The surface this binder covered, on a nucleotidyltransferase domain-containing protein from an Elusimicrobiota bacterium, had two parts. One was a helix with exposed hydrophobic side chains and several lysines. The other was a neighboring, largely acidic stretch of strand and loop.

Target sequence: MKSLYKILAVQNQNAKKYFQNYKFYVKEIKKMLKENFKDVKVYVFGSVVRDDYRPDSDIDILIVSNEIPESLFEQAKIKVMIKKMFEDAPFEIHITNFVQYESWYKRFIKENYIEINDEN

Starting binder sequence: EDELISTILELLRLRNPEAAIDTIYRFVQARRPRGGGNRRQYKRLFDAAALVIVELYEEEEERERERRQ

Co-folded model of the target and the binder:
Amino acid sequence: MKSLYKILAVQNQNAKKYFQNYKFYVKEIKKMLKENFKDVKVYVFGSVVRDDYRPDSDIDILIVSNEIPESLFEQAKIKVMIKKMFEDAPFEIHITNFVQYESWYKRFIKENYIEINDEN
Amino acid sequence: EDELISTILELLRLRNPEAAIDTIYRFVQARRPRGGGNRRQYKRLFDAAALVIVELYEEEEERERERRQ
């Protein structure tokens, strides 16, 4: 029987790499999403972008697409795919469409976000 | 709580994961304070439960496919 304590300690050590390199990991997520959703745009916002995150902070990832179904089950499948890519990452996934993005998210996240491009 | 778990498992047995997810969503929303406090905590709870439900459903689908061969 493996100690749960040792597993949690390893996962905490690995979380730092996600905060230090979040653009790289989120680019990989966007590449995966574009395989099925050609209109997708991906943003990161919150404390990681402001460089004022805490050890228990999340990395907020906003996925915007009109091609992703609004079904909670279908969106949960996308979140499972992301979780399987980076099992120990402290990602908080937000999925929305472009209408809600323009009317709510854009106003809320103004200068506190970065768009992730999968080319460079 | 036991009734919730039994309902979720029966919906998965009936191959209705959408209803199972909707059931979890309603359960989480019913416990959420109306003032919007703890919004992130309840989102995390729903997301975690939904991930487990999706994984359980996908595993059962694979077992059913193998059994039918």

Every structure and change in binding described here was computed, and none was measured.

At the start, the binder's second helix laid P17, E18, I21 and Y25 over the target's L72 and F73. Its third helix added F46, L51, V54 and Y57 along the same target helix. The binder's R40, K43 and R44 faced the acidic target residues D58, D60 and E92, while its D47 and E58 paired with the target's K79 and K84.

The first round combined N16->D, Y25->H and I53->V, and predicted binding was about the same. Binder positions 16 and 53 had no consistent contact with the target, and histidine rested against the target's L72 as tyrosine had. The binder's K43 lost its packing with the target's E92 but kept the salt bridge. The starting design stayed.

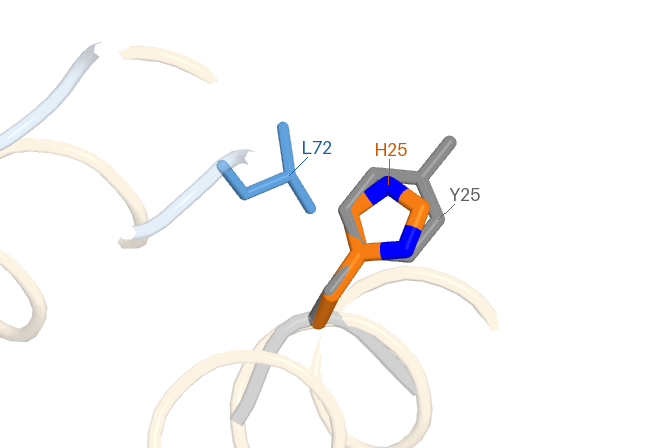
Y25->H beside the target's L72, with the old side chain in gray, the new one in orange and target residues in blue. Throughout, dashed lines are the polar contacts of just the one model drawn; the description keeps to bonds found in a majority of the models.

With D22->E, F46->W and E55->Q, the design came out far behind in the prediction and could not be placed reliably on the target. The binder's F46 had sat against the target's L72, whereas D22 and E55 had only grazed L72 and V80, respectively. Tryptophan may have been too bulky, though the three changes could not be separated.

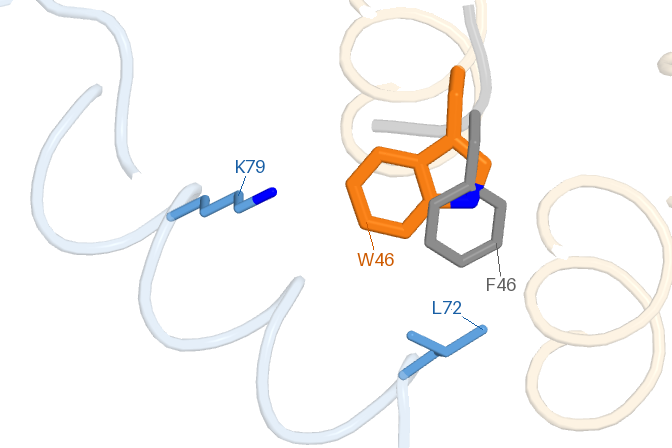
F46->W with the target's L72 and K79.

R31->A, Y42->F and K43->R were predicted to impair binding severely. Of these, only position 43 met the target. Lysine there had lain against the target's E92 and H94, formed a salt bridge with E92 and hydrogen-bonded to the backbone of I93. Arginine kept only the salt bridge, and the binder's Y57 also lost contact with the target's F73. The site may suit lysine's compact tip better than arginine's broad, flat one.

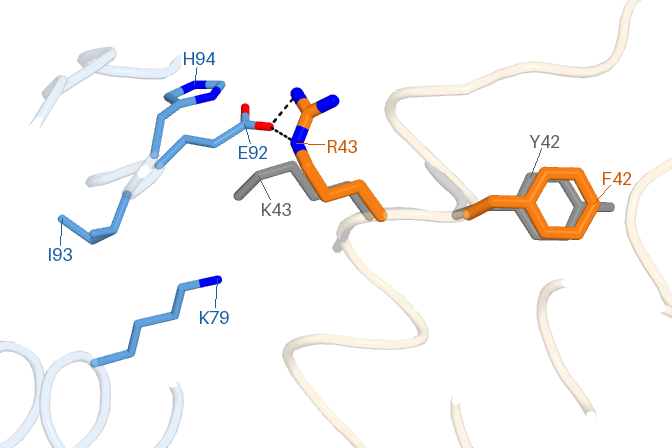
K43->R and Y42->F with the target's K79, E92, I93 and H94.

Predicted binding was much weaker with F46->R and E58->Q, and no dependable pose emerged. The pair put a charge where a ring had covered the target's hydrophobic L72, and neutralized the binder's partner for the target's K84. Either could have been costly.

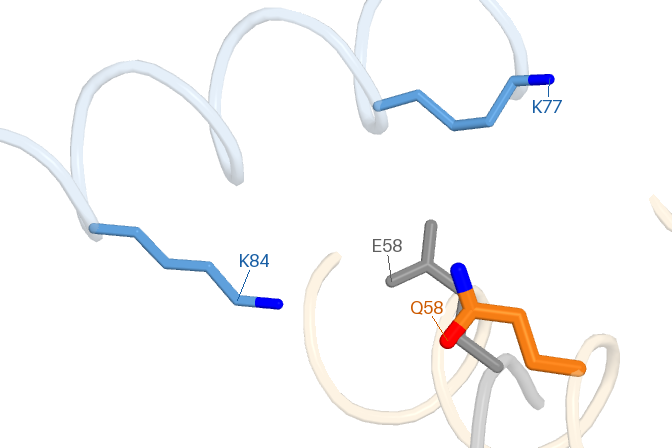
E58->Q with the target's K77 and K84.

R44->N, F46->V and V54->Q were predicted to destabilize the complex greatly, again leaving its arrangement uncertain. The binder's R44 had formed salt bridges with the target's D58 and E92, which a short, neutral asparagine cannot do. Valine offered less surface to the target's L72, and glutamine brought a polar group to a spot nestled among its F73, A76, K77 and V80.

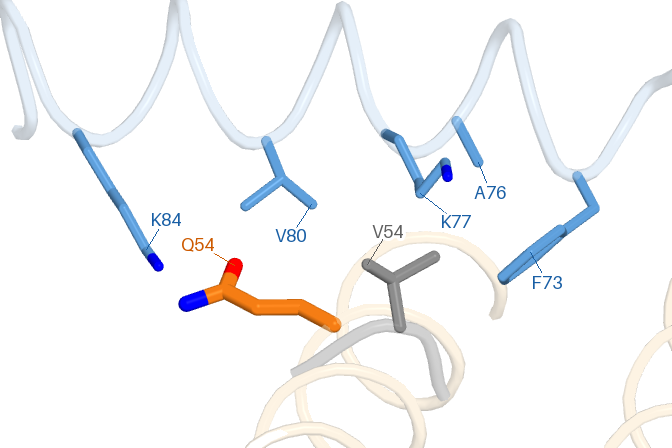
V54->Q, laid onto the earlier design's pose, with the target's F73, A76, K77, V80 and K84.

The next round paired Y25->H with Y57->N, and predicted binding was stronger. Histidine again stayed against the target's L72, while asparagine only brushed F73, where tyrosine had made fuller contact. The binder's K43 once more lost its packing with the target's E92. These contacts did not explain the gain. The earlier neutral result involving Y25->H hinted at position 57, but neither substitution was tested alone. Both were carried into the new best design so far.

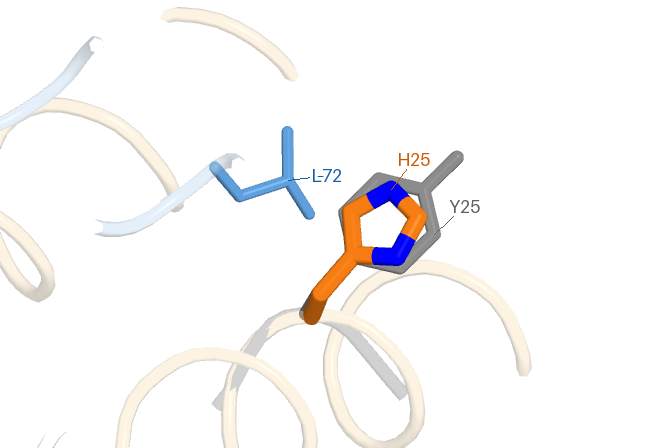
Y25->H with the target's L72.

L14->Q and R26->A left the prediction essentially unchanged and were not kept. Neither binder position engaged the target before or after.

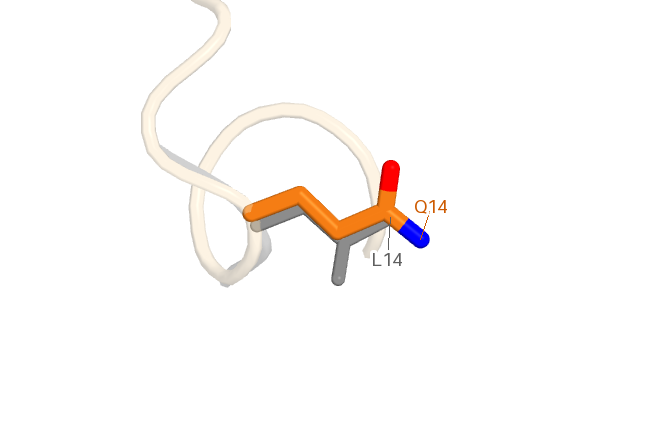
L14->Q, with no target residue near enough to draw.

I24->L, L51->A and I53->V together scored above the best design so far in the prediction, and all three were carried forward. Only position 51 touched the target: leucine had pressed against its K79 and V80, whereas alanine just skimmed V80. Meanwhile the binder's D47 gained packing against K79, and its E55 formed a salt bridge with the target's K84. A smaller side chain may have let these neighbors settle closer, although the two substitutions away from the interface could also have contributed.

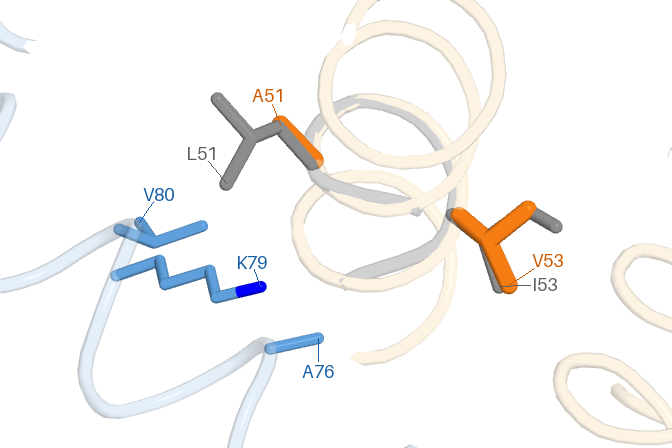
L51->A and I53->V with the target's A76, K79 and V80.

A50->L with E55->R was predicted to weaken binding sharply. Leucine made more contact with the target's A76 than alanine had, but arginine replaced the salt bridge to the target's K84 with two positive charges side by side. Repulsion was a plausible cause, as was crowding at position 50.

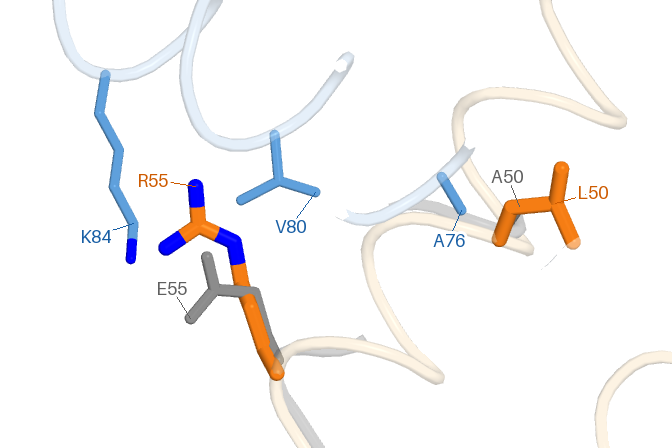
E55->R and A50->L with the target's A76, V80 and K84.

The combination of P17->F, H25->F and D47->H fell far behind in the prediction, with no trustworthy pose. The binder's P17 had rested on the target's F73, H25 on L72, and D47 had been salt-bridged to K79. Histidine gave up that negative charge, and phenylalanine was much larger than the proline it replaced, but the cause remained unresolved.

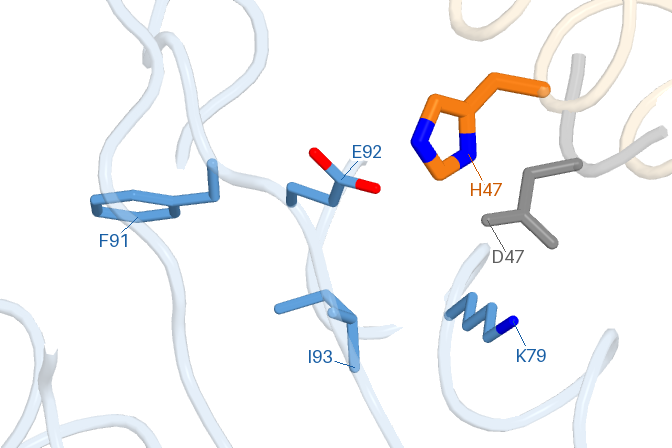
D47->H with the target's K79, F91, E92 and I93.

E66->R alone made no real difference to predicted binding and was left behind. This position near the binder's end had no regular contact with the target, whichever charge it carried.

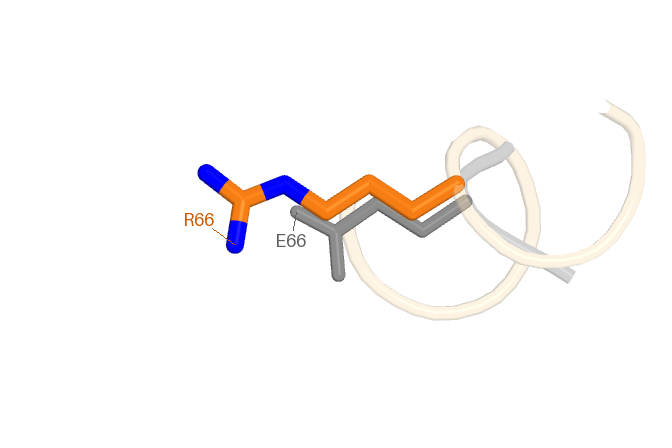
E66->R, with the old binder laid onto the new pose and no target residue near enough to draw.

E55->D also came out level in the prediction, so glutamate stayed. The shorter aspartate kept the negative charge but only just reached the target's K84, losing the salt bridge. That bridge was apparently dispensable, perhaps because the binder's E58 already paired with the same lysine.

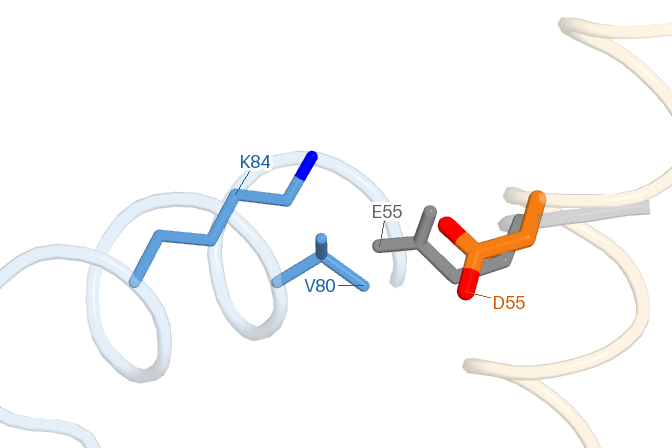
E55->D with the target's V80 and K84.

K43->M, N57->M and E58->Y were predicted to impair binding heavily. Methionine at 43 lay against the target's E92 and H94 but lost both the salt bridge and the hydrogen bond to the I93 backbone. Tyrosine gave up the bridge to the target's K84 for glancing contact with K77 and K84. Methionine at 57 made fuller contact with the target's F73, and the binder's R40 picked up a bridge to E92, but these gains seemingly could not offset the lost polar interactions.

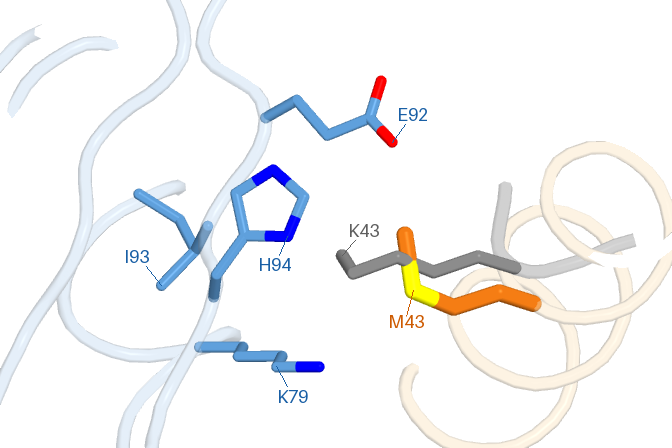
K43->M with the target's K79, E92, I93 and H94.

E1->S was predicted to stabilize the complex and joined the best design so far. It removed an acidic side chain from the binder's first position, but neither residue held any lasting contact with the target, so the contacts offered no explanation.

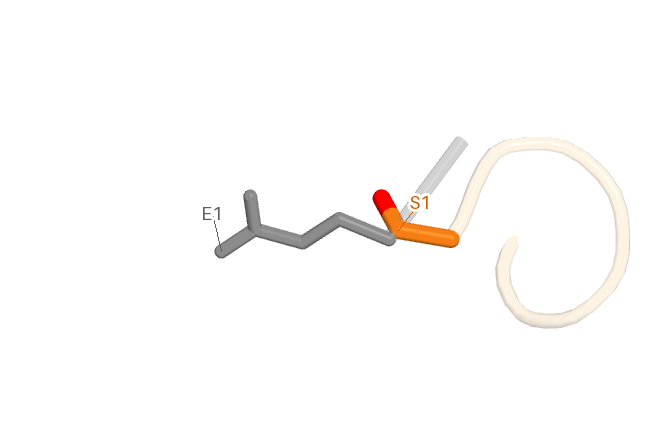
E1->S, with no target residue near enough to draw.

With I21->V, predicted binding held steady, and isoleucine was retained. Valine still reached the target's L72 and F73, suggesting that either branched hydrophobic side chain could cover this spot.

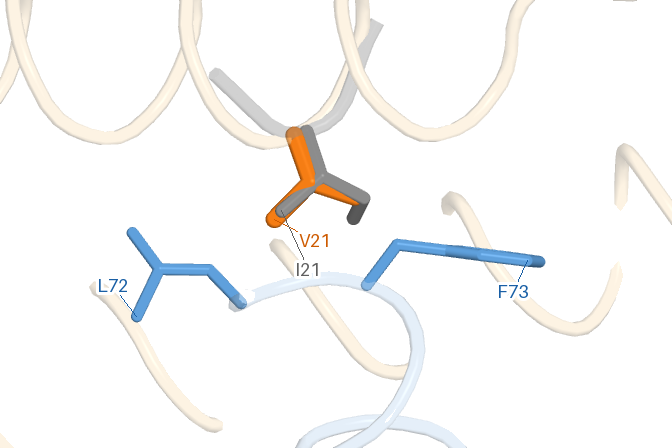
I21->V with the target's L72 and F73.

P17->V, E18->Q and E55->Q scored far below the best design so far in the prediction. Valine preserved contact with the target's F73, but glutamine at 18 lost it and only grazed S71. Position 55, by now just lightly touching the target's K84, lost even that. Removing the like-charge pairing of the binder's E18 with the target's E74 did not rescue the combination, perhaps because covering F73 mattered more.

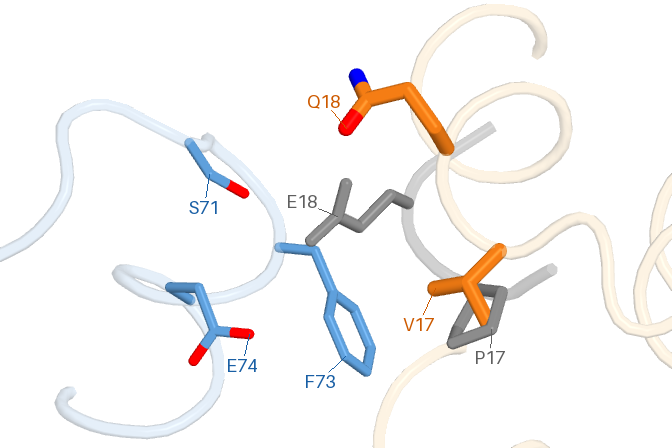
E18->Q and P17->V with the target's S71, F73 and E74.

Predicted binding was far weaker with R44->E, A51->L and E55->R. Glutamate at 44 abandoned the salt bridges to the target's D58 and E92 and set its own negative charge beside E92. Leucine regained contact with the target's K79 and V80, while arginine only skimmed V80. The binder shifted, and its K43, D47 and N57 lost their packing against the target's H94, K79 and F73, respectively. The charge reversal at 44 was a likely contributor, though it was not isolated.

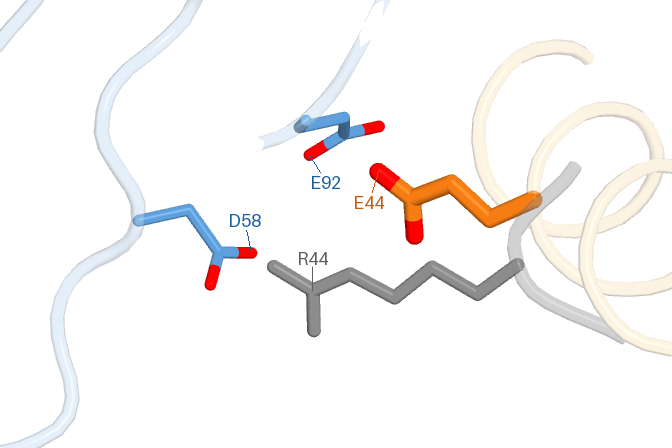
R44->E with the target's D58 and E92.

H25->F on its own neither improved nor impaired predicted binding, and histidine stayed. Phenylalanine covered the target's L72, as histidine and tyrosine had. This suggested that the earlier collapse involving H25->F owed more to its companions, P17->F and D47->H.

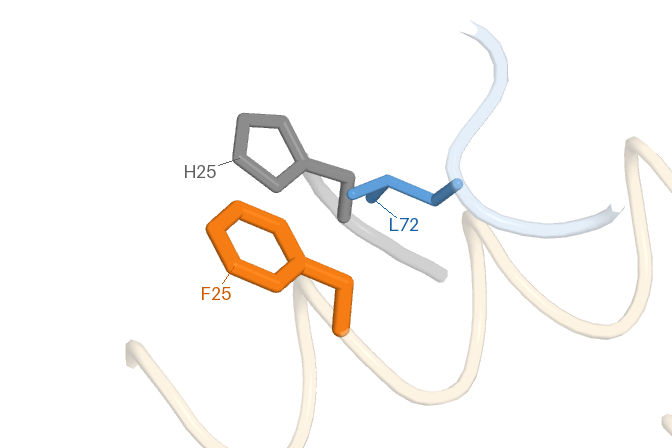
H25->F with the target's L72.

The best design overall carried E1->S, I24->L, Y25->H, L51->A, I53->V and Y57->N. It came out far ahead of the start in the prediction, with a confidently modelled interface.

Final binder sequence: SDELISTILELLRLRNPEAAIDTLHRFVQARRPRGGGNRRQYKRLFDAAAAVVVELNEEEEERERERRQ

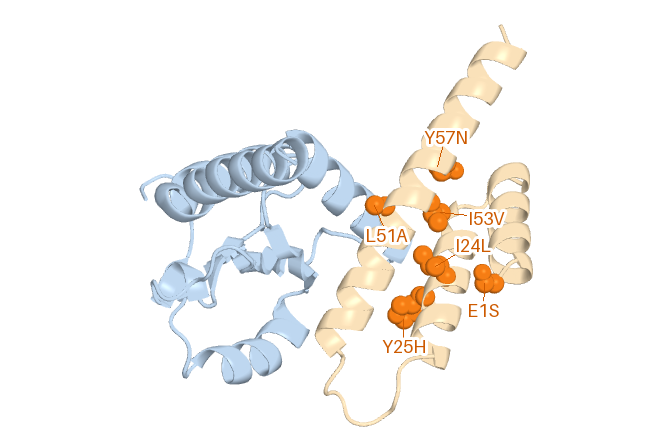
The whole final complex, with the target in pale blue, the binder in pale orange and side chains that differ from the start as orange spheres.

Against this target, the predictions favor a binder that covers the hydrophobic helix and matches the charges around it. Over the target's L72 and F73, that means keeping P17, E18 and F46, with isoleucine or valine at 21 and a ring at 25. Further along, V54 fills the spot among F73, A76, K77 and V80. Smaller residues, alanine at 51 and asparagine at 57, featured in the favored combinations, so extra bulk should not be assumed to help.

The target's D58, D60 and E92 call for the binder's R40, R44 and K43, with lysine also reaching the I93 backbone. The target's K79 and K84 call for acidic partners at 47 and 58, and either acidic residue serves at 55. The predictions argue against neutralizing or reversing these charges, replacing F46 or K43, or making position 54 polar, though each of those warnings rests on substitutions made in combination.